The target is a DNA polymerase III beta sliding clamp central domain-containing protein.

Target sequence: MIIKVEKAQLLSAQLFRAYQDVRYYLNGLFFDKDGTLAATNGHKLFVGKHLSKIKAGVIISIKDKIPTKFYYAEINTQKGLIFYKSEKDETLSVGLIEVVDGVYPDYKKIIPKLSTKKHTSVIGFNTEYLSDILKVGKIISPKFPAVKIFMPMNSDEPAVFEFWNQEAIAILMPVRM

Starting minibinder: MKTAREQIIEAIDKFAEIAPEKTFDEVEDFFLEMFAKAEKLGMPEEEIYEVGWDGMKKVQAVRRAR

In silico complex, binder last:
């Protein structure tokens, strides 16, 4: 199975995965059948896009460091390889991936409904998760990094951060106040 | 007569038609140019950002649909 994903989406999703979690499926990236790309550690969630239509969702663990210079990536799940491509489809480098066995969380259920009506005036966040928002913003739109924040009704509910320049959102669980 | 808002939206719509041929950097440069143009035409800052956000979603949706 071949999965294509743009550099900014791949790098952004990689920032949101769990790191050395015992729930090993959270340490990977979820490429969903509808072209959605998700990554979560249980407190933060990235939801973006990949460029493929696939028959079933797959969890991919990228084993090597993602290179700094490429345009898009091609994942071959049968070969266990990721190919980092130029704009002209030239292979610049190759890395190892693993298809992770497990059931990825139903991340679509935790995406809040977006509302502009009643919302909390105060909400708290972990600053490292806000730093992840900064990093994604710079990856997606380096010349004009920006987010739109959809505040929840209550201060104990997640907020949605909508990125500019590419189709992507992040959901952050608040720090309880 | 076209308002500033209508001129900017029209330019974005025309750009969207060729967006599949553009890199993300080129798309970002186009929108920065549109922000500067909208400001010069006297658009309020809040309206510039509204049009820019909506326009970028449209452009990227066209790029992704191919």
């Amino acid at each position: 199975m071949i999965i294509k994903v743009e550099k900014a989406q791949l790098l952004s999703a990689q920032l949101f995965r769990a790191y050395q979690d015992v729930r090993y499926y959270l340490n990977g990236l979820f490429f969903d059948k509808d072209g959605t790309l998700a990554a979560t550690n249980g407190h933060k969630l990235f939801v973006g896009k990949h460029l493929s239509k696939i028959k079933a969702g797959v969890i991919i663990s990228i084993k090597d460091k993602i290179p700094t210079k490429f345009y898009y990536a091609e994942i071959n799940t049968q070969k266990g390889l990721i190919f980092y491509k130029s704009e002209k489809d030239e292979t610049l480098s190759v890395g190892l991936i693993e298809v992770v066995d497990g059931v990825y969380p139903d991340y679509k259920k935790i995406i809040p409904k977006l509302s502009t009506k009643k919302h909390t005036s105060v909400i708290g966040f972990n600053t490292e998760y806000l730093s992840d928002i900064l990093k994604v913003g710079k990856i997606i739109s380096p010349k004009f990094p920006a987010v739109k924040i959809f505040m929840p009704m209550n201060s104990d509910e997640p907020a949605v951060f909508e990125f500019w320049n590419q189709e992507a959102i992040a959901i952050l669980m608040p720090v309880r106040m | 007569m076209k308002t500033a808002r209508e001129q900017i939206i029209e330019a974005i719509d025309k750009f969207a038609e060729i967006a599949p041929e553009k890199t993300f950097d080129e798309v970002e440069d186009f929108f920065l140019e549109m922000f500067a143009k909208a400001e010069k035409l006297g658009m309020p800052e809040e309206e510039i950002y509204e049009v820019g956000w909506d326009g970028m979603k449209k452009v990227q949706a066209v790029r992704r649909a191919r």

All structures and binding effects here are computed predictions, not measurements.

The first design is E28R. In the binder's second helix, Glu28 hydrogen-bonds to the target's Ser141 and to the backbone of its Lys143 and Phe144. Put simply, the swap is predicted to make this binder stick far less tightly. No reliable complex emerges, probably because a long, positive arginine cannot accept hydrogen bonds from this loop as a carboxylate can.

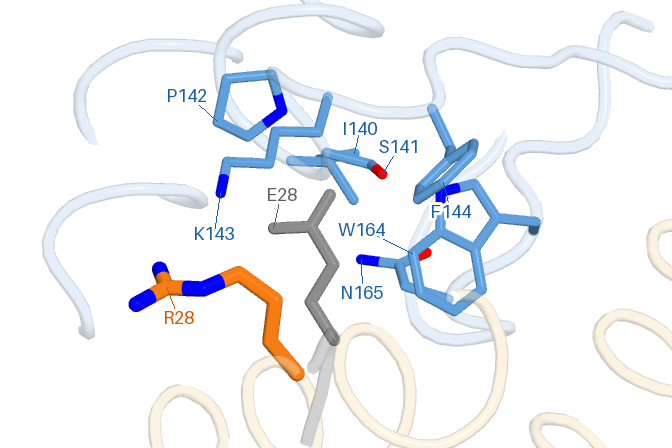
E28R beside target Ser141, Lys143 and Phe144, with the old side chain gray, the new one orange and target residues blue. Throughout, dashed lines are the polar contacts of just the one model drawn; the description keeps to bonds found in a majority of the models.

Next comes F24Y+F35Y, in the same helix. Phe24 rests on the target's Glu6 and Gln166, and Phe35 on its Phe144 and Trp164. Relative to the running best, the pair is likely neutral for binding. The tyrosines hydrogen-bond to Gln166 and Trp164 respectively, but those bonds may only replace ones made with water. Neither swap is kept.

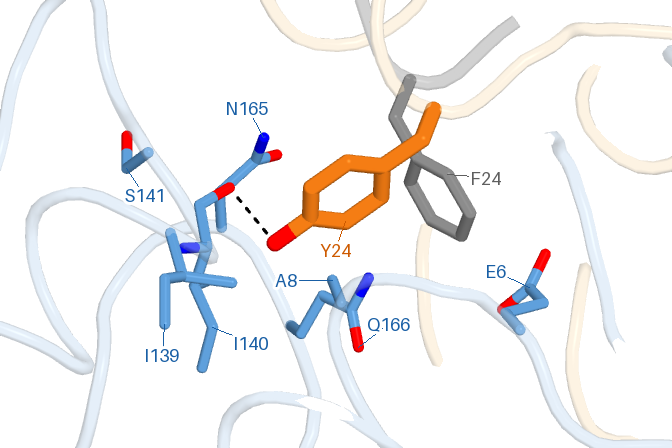
F24Y near target Glu6, Asn165 and Gln166.

K57D reverses the charge of Lys57, a third-helix residue that forms a salt bridge with the target's Glu162. It leaves a much weaker predicted binder, with no dependable placement on the target. Facing one acid with another plausibly turns attraction into repulsion.

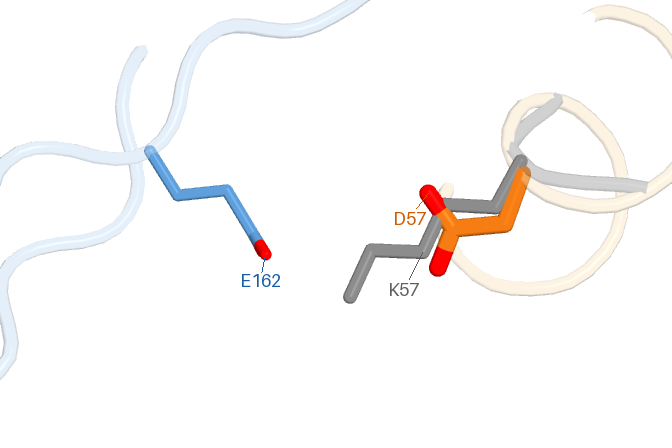
K57D near target Glu162, with the variant laid onto the earlier design's pose.

G52Y+M56K changes two third-helix positions. Gly52 grazes the target's Trp164, while Met56 lies against Trp164 and Asn165. The modelled binder holds on far less tightly and finds no convincing pose. Tyrosine may crowd the tryptophan, or lysine may bring a charge where a greasy surface fits, but the two effects can't be separated.

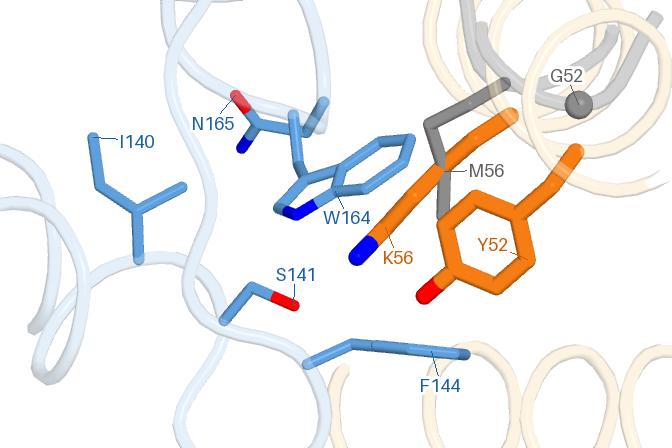
G52Y+M56K near target Phe144, Trp164 and Asn165.

F24Y on its own adds a hydroxyl to the ring that touches the target's Glu6 and Gln166. This is likely neutral for binding. Tyr24 now hydrogen-bonds to the target's Glu167, and binder Arg63 pairs with that acid too, while binder Lys57 loses its bridge to Glu162. Gains and losses seem to cancel, and the starting design remains the running best.

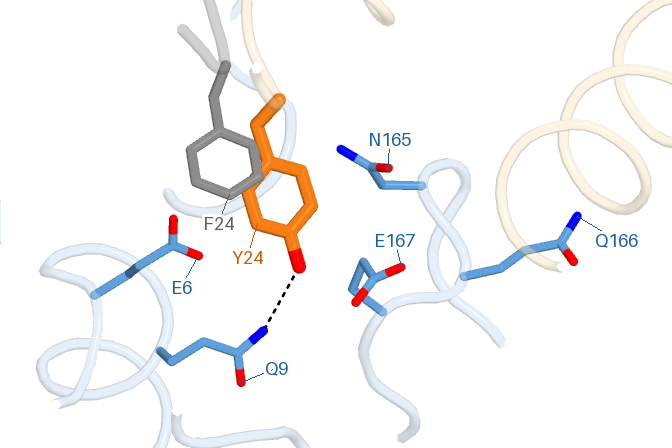
F24Y near target Glu6, Gln166 and Glu167.

Q60T shortens Gln60, which reaches from the third helix to lie on the target's Asn165 and hydrogen-bond to its backbone. The swap leaves a stronger predicted binder and becomes the running best. Thr60 keeps the backbone bond and nestles against the target's Gln166 and Glu167. Binder Met56 also reaches Gln166, and binder Phe24 moves over to Ser141 and Asn165. A compact polar side chain may let the helix settle more snugly against this loop.

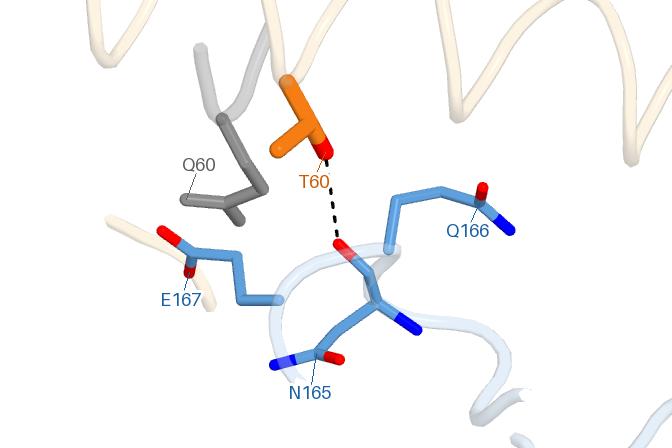
Q60T beside target Asn165, Gln166 and Glu167.

With Thr60 in place, F24Q removes the ring now resting on the target's Ser141 and Asn165. Put simply, the binder is expected to stick less tightly. Gln24 only brushes Asn165 and Glu167, and binder Glu28 loses its bond to the backbone of target Phe144. The ring may have been helping to hold that glutamate in position.

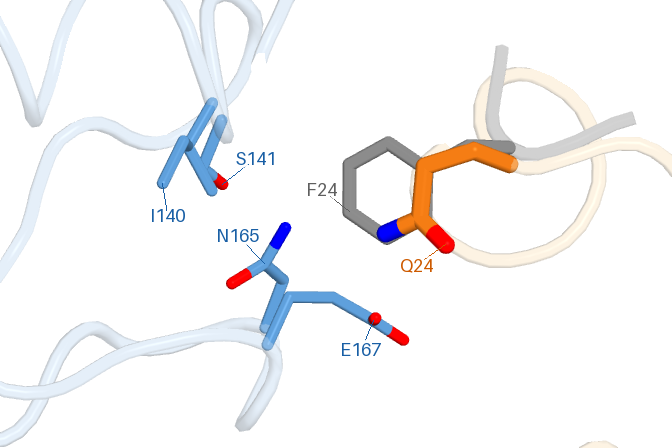
F24Q near target Ser141, Asn165 and Glu167.

E28R+M56Q alters both contacting helices. Glu28 grips the target's loop from Ser141 to Phe144, and Met56 covers its Trp164, Asn165 and Gln166. The pair is likely very detrimental to binding, and no trustworthy complex forms. E28R did similar damage alone, so this says little about glutamine at 56.

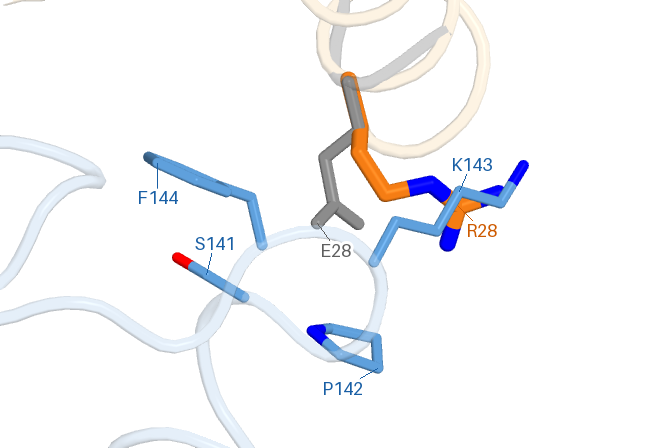
E28R near target Ser141, Lys143 and Phe144, with the variant laid onto the earlier design's pose.

D25S+M56Y replaces Asp25, a second-helix residue that forms a salt bridge with the target's Lys143, along with Met56 over Trp164, Asn165 and Gln166. It leaves a much weaker predicted binder, sitting in a shifted pose. Ser25 now hydrogen-bonds to the target's Glu6, Tyr56 misses Gln166, and binder Glu28 comes off Ser141. The bulky tyrosine could be levering the binder aside, though neither swap is isolated.

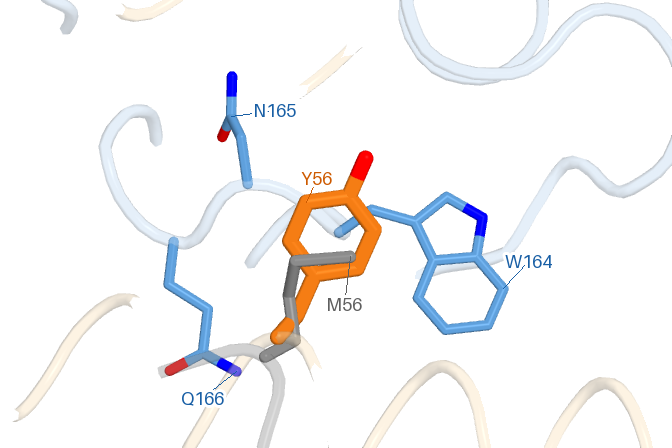
M56Y beside target Trp164, Asn165 and Gln166.

K57F puts a ring in place of Lys57, which in the running best leans on the target's Gln166. The binder is predicted to stick far less tightly, with no credible pose. Since aspartate also fared badly here, this polar patch near target Glu162 may favor a flexible, positive side chain.

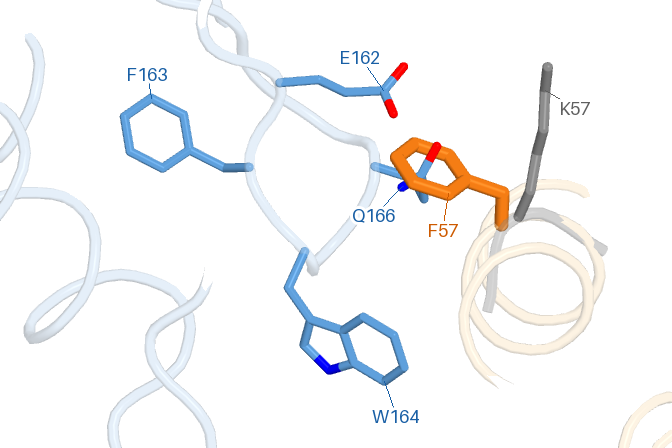
K57F near target Glu162 and Gln166, with the variant laid onto the earlier design's pose.

E28M trades the glutamate bonded to the backbone of target Lys143 and Phe144 for an uncharged chain of similar size. Relative to the running best, it is likely very harmful to binding. The model cannot place the binder with confidence, which suggests that the loop needs the carboxylate's hydrogen bonds and that filling the space is not enough.

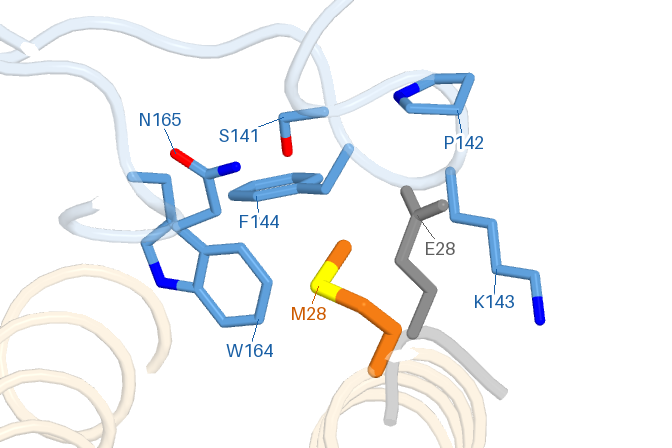
E28M beside target Ser141, Lys143 and Phe144.

F24Y returns, this time alongside Thr60, where Phe24 touches the target's Ser141 and Asn165. It leaves a weaker predicted binder. Tyr24 turns to hydrogen-bond with the target's Glu167, while binder Arg64 loses both its contact with Glu167 and its salt bridge to Glu6. A swap that was harmless earlier now seems to compete with an existing contact.

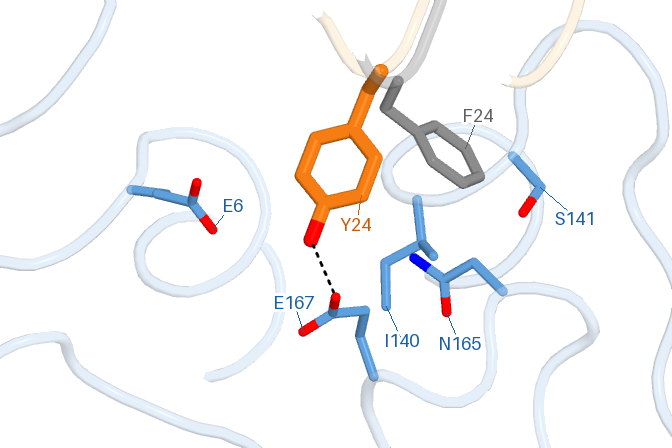
F24Y near target Glu6, Ser141, Asn165 and Glu167.

L32M+M56F exchanges two hydrophobic residues: Leu32, in the second helix against the target's Lys143, and Met56, against its Trp164, Asn165 and Gln166. Predicted binding is far looser, and no reliable pose appears. A rigid ring may fit the loop less well than pliable methionine, but the change at 32 could also be responsible.

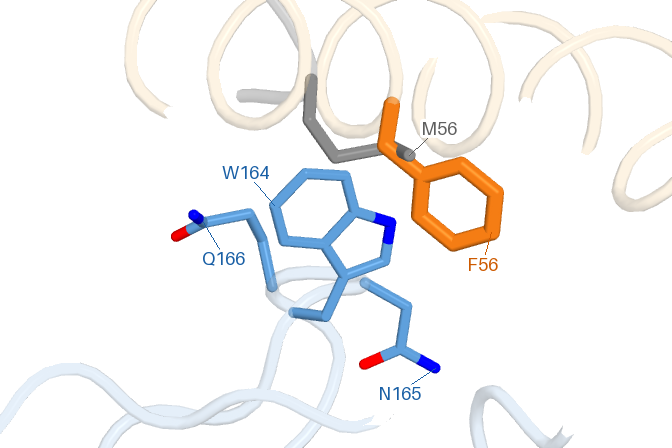
M56F beside target Trp164, Asn165 and Gln166.

F24Q+E28D removes the ring on the target's Ser141 and Asn165 and shortens the acid that holds its Lys143 and Phe144 backbone. The pair is likely beneficial for binding and becomes the running best. Asp28 sits against Phe144 and hydrogen-bonds to the target's Trp164, binder Leu32 picks up Phe144, and Gln24 makes only glancing contacts. Because F24Q alone hurt, the gain presumably involves the shorter acid, though it may need the glutamine beside it.

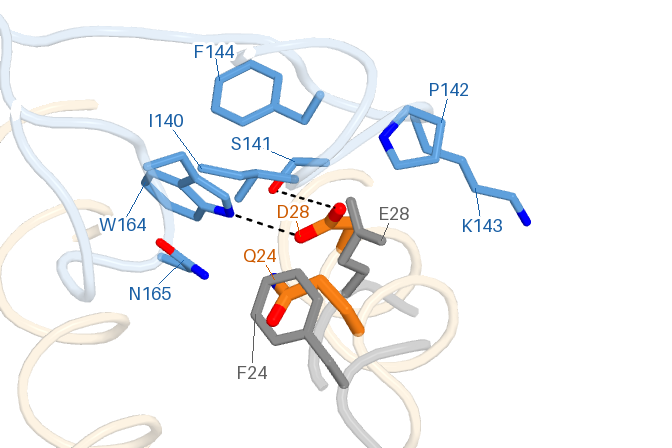
F24Q+E28D near target Ser141, Phe144, Trp164 and Asn165.

G52H adds a ring where Gly52 just skims the target's Trp164. It leaves a much weaker predicted binder. His52 does press against Trp164, but binder Asp28 loses its hydrogen bond to that residue. As the earlier tyrosine hinted, glycine may be valuable here for the room it leaves.

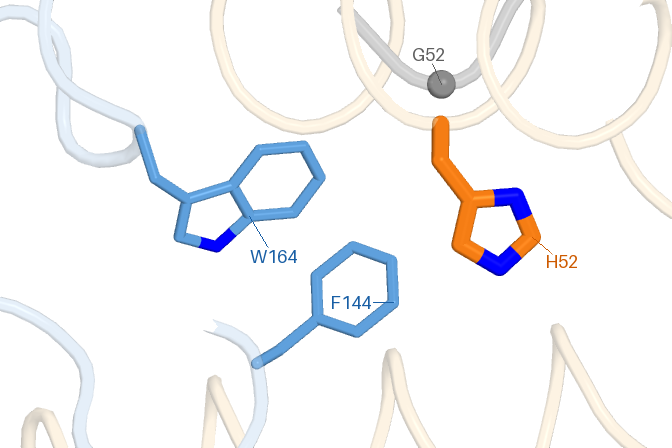
G52H beside target Phe144 and Trp164.

D28G strips away the side chain that touches the target's Phe144 and bonds to its Trp164. Put simply, the modelled binder sticks far less tightly. Gly28 hardly reaches the target's Lys143, and binder Leu32 slips off Phe144. Together with the arginine and methionine results, this points to an acid at 28 as an anchor.

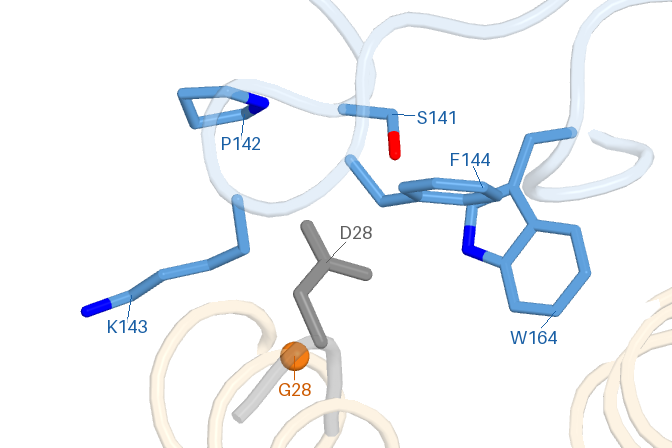
D28G near target Lys143, Phe144 and Trp164.

D25G removes Asp25, which by now touches the target's Lys143 without forming a salt bridge. The swap is likely beneficial for binding and becomes the running best. Gly25 itself has almost no contact, but binder Asp28 gains Ser141, Lys143 and a hydrogen bond to the Lys143 backbone. Clearing away a neighboring acid seems to let the target's loop close around Asp28.

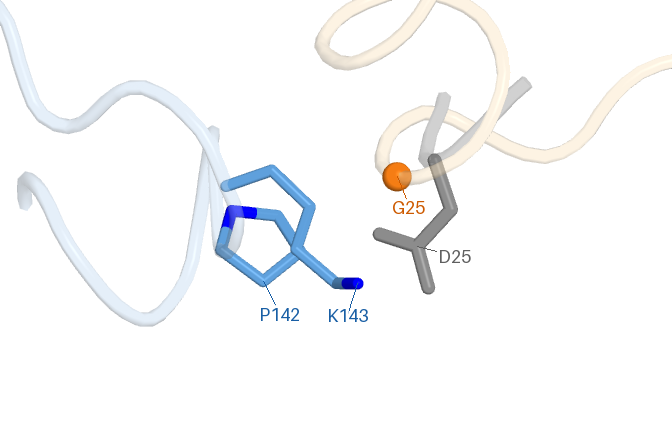
D25G near target Pro142 and Lys143.

G25M+F31I adds a side chain at Gly25, which skirts the target's Pro142 and Lys143, and shrinks Phe31, a second-helix ring lying on its Trp164. The pair leaves a much weaker predicted binder. Met25 leans on Lys143 and Ile31 still touches Trp164, but binder Asp28 loses its hold on Lys143, backbone bond included. Methionine may be blocking the loop, although the missing ring could matter too.

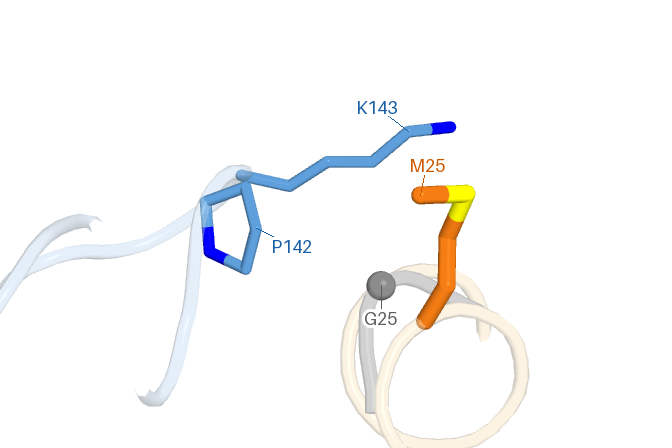
G25M beside target Pro142 and Lys143.

The best design overall carries F24Q+D25G+E28D+Q60T. It has a confidently modelled interface and is predicted to bind far better than the starting design.

Final sequence: MKTAREQIIEAIDKFAEIAPEKTQGEVDDFFLEMFAKAEKLGMPEEEIYEVGWDGMKKVTAVRRAR

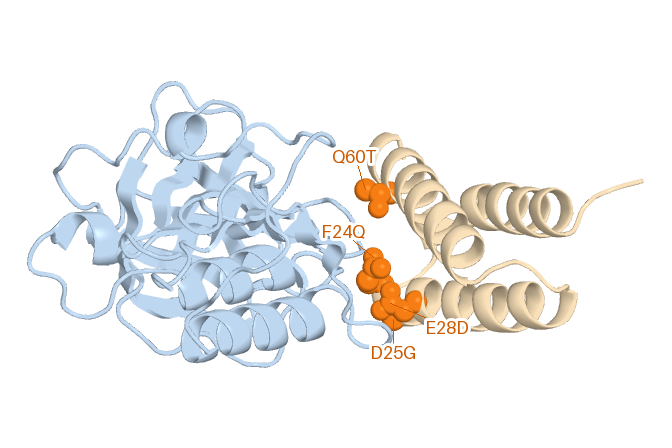
The final complex, with the target pale blue, the binder pale orange and side chains that differ from the start as orange spheres.

The predictions favor a binder that holds two target loops with compact polar side chains. Position 28 needs an acid, and in the best design an aspartate there bonds to Trp164 and the backbone of Lys143 and Phe144. Glycine at 25 appears to give it room. At 60, threonine is favored for bonding to the target's Asn165 backbone. Position 24 depends on its neighbors, with glutamine helpful only as part of the pair with Asp28.

Around these, the binder's Phe31, Leu32, Phe35 and Met56 together cover the target's Phe144 and Trp164. Binder Trp53 spans the strands carrying Lys148 and Glu162, and binder Arg64 pairs with Glu6 and Glu167, though neither is ever swapped.

The predictions argue against arginine, methionine or glycine at 28, an acid or a ring in place of Lys57, and bulk at Gly52. Met56 is best left alone too, although every swap there comes with a second change. Extra contacts seem to be worth little on this target if they disturb the hydrogen bonds to its loops.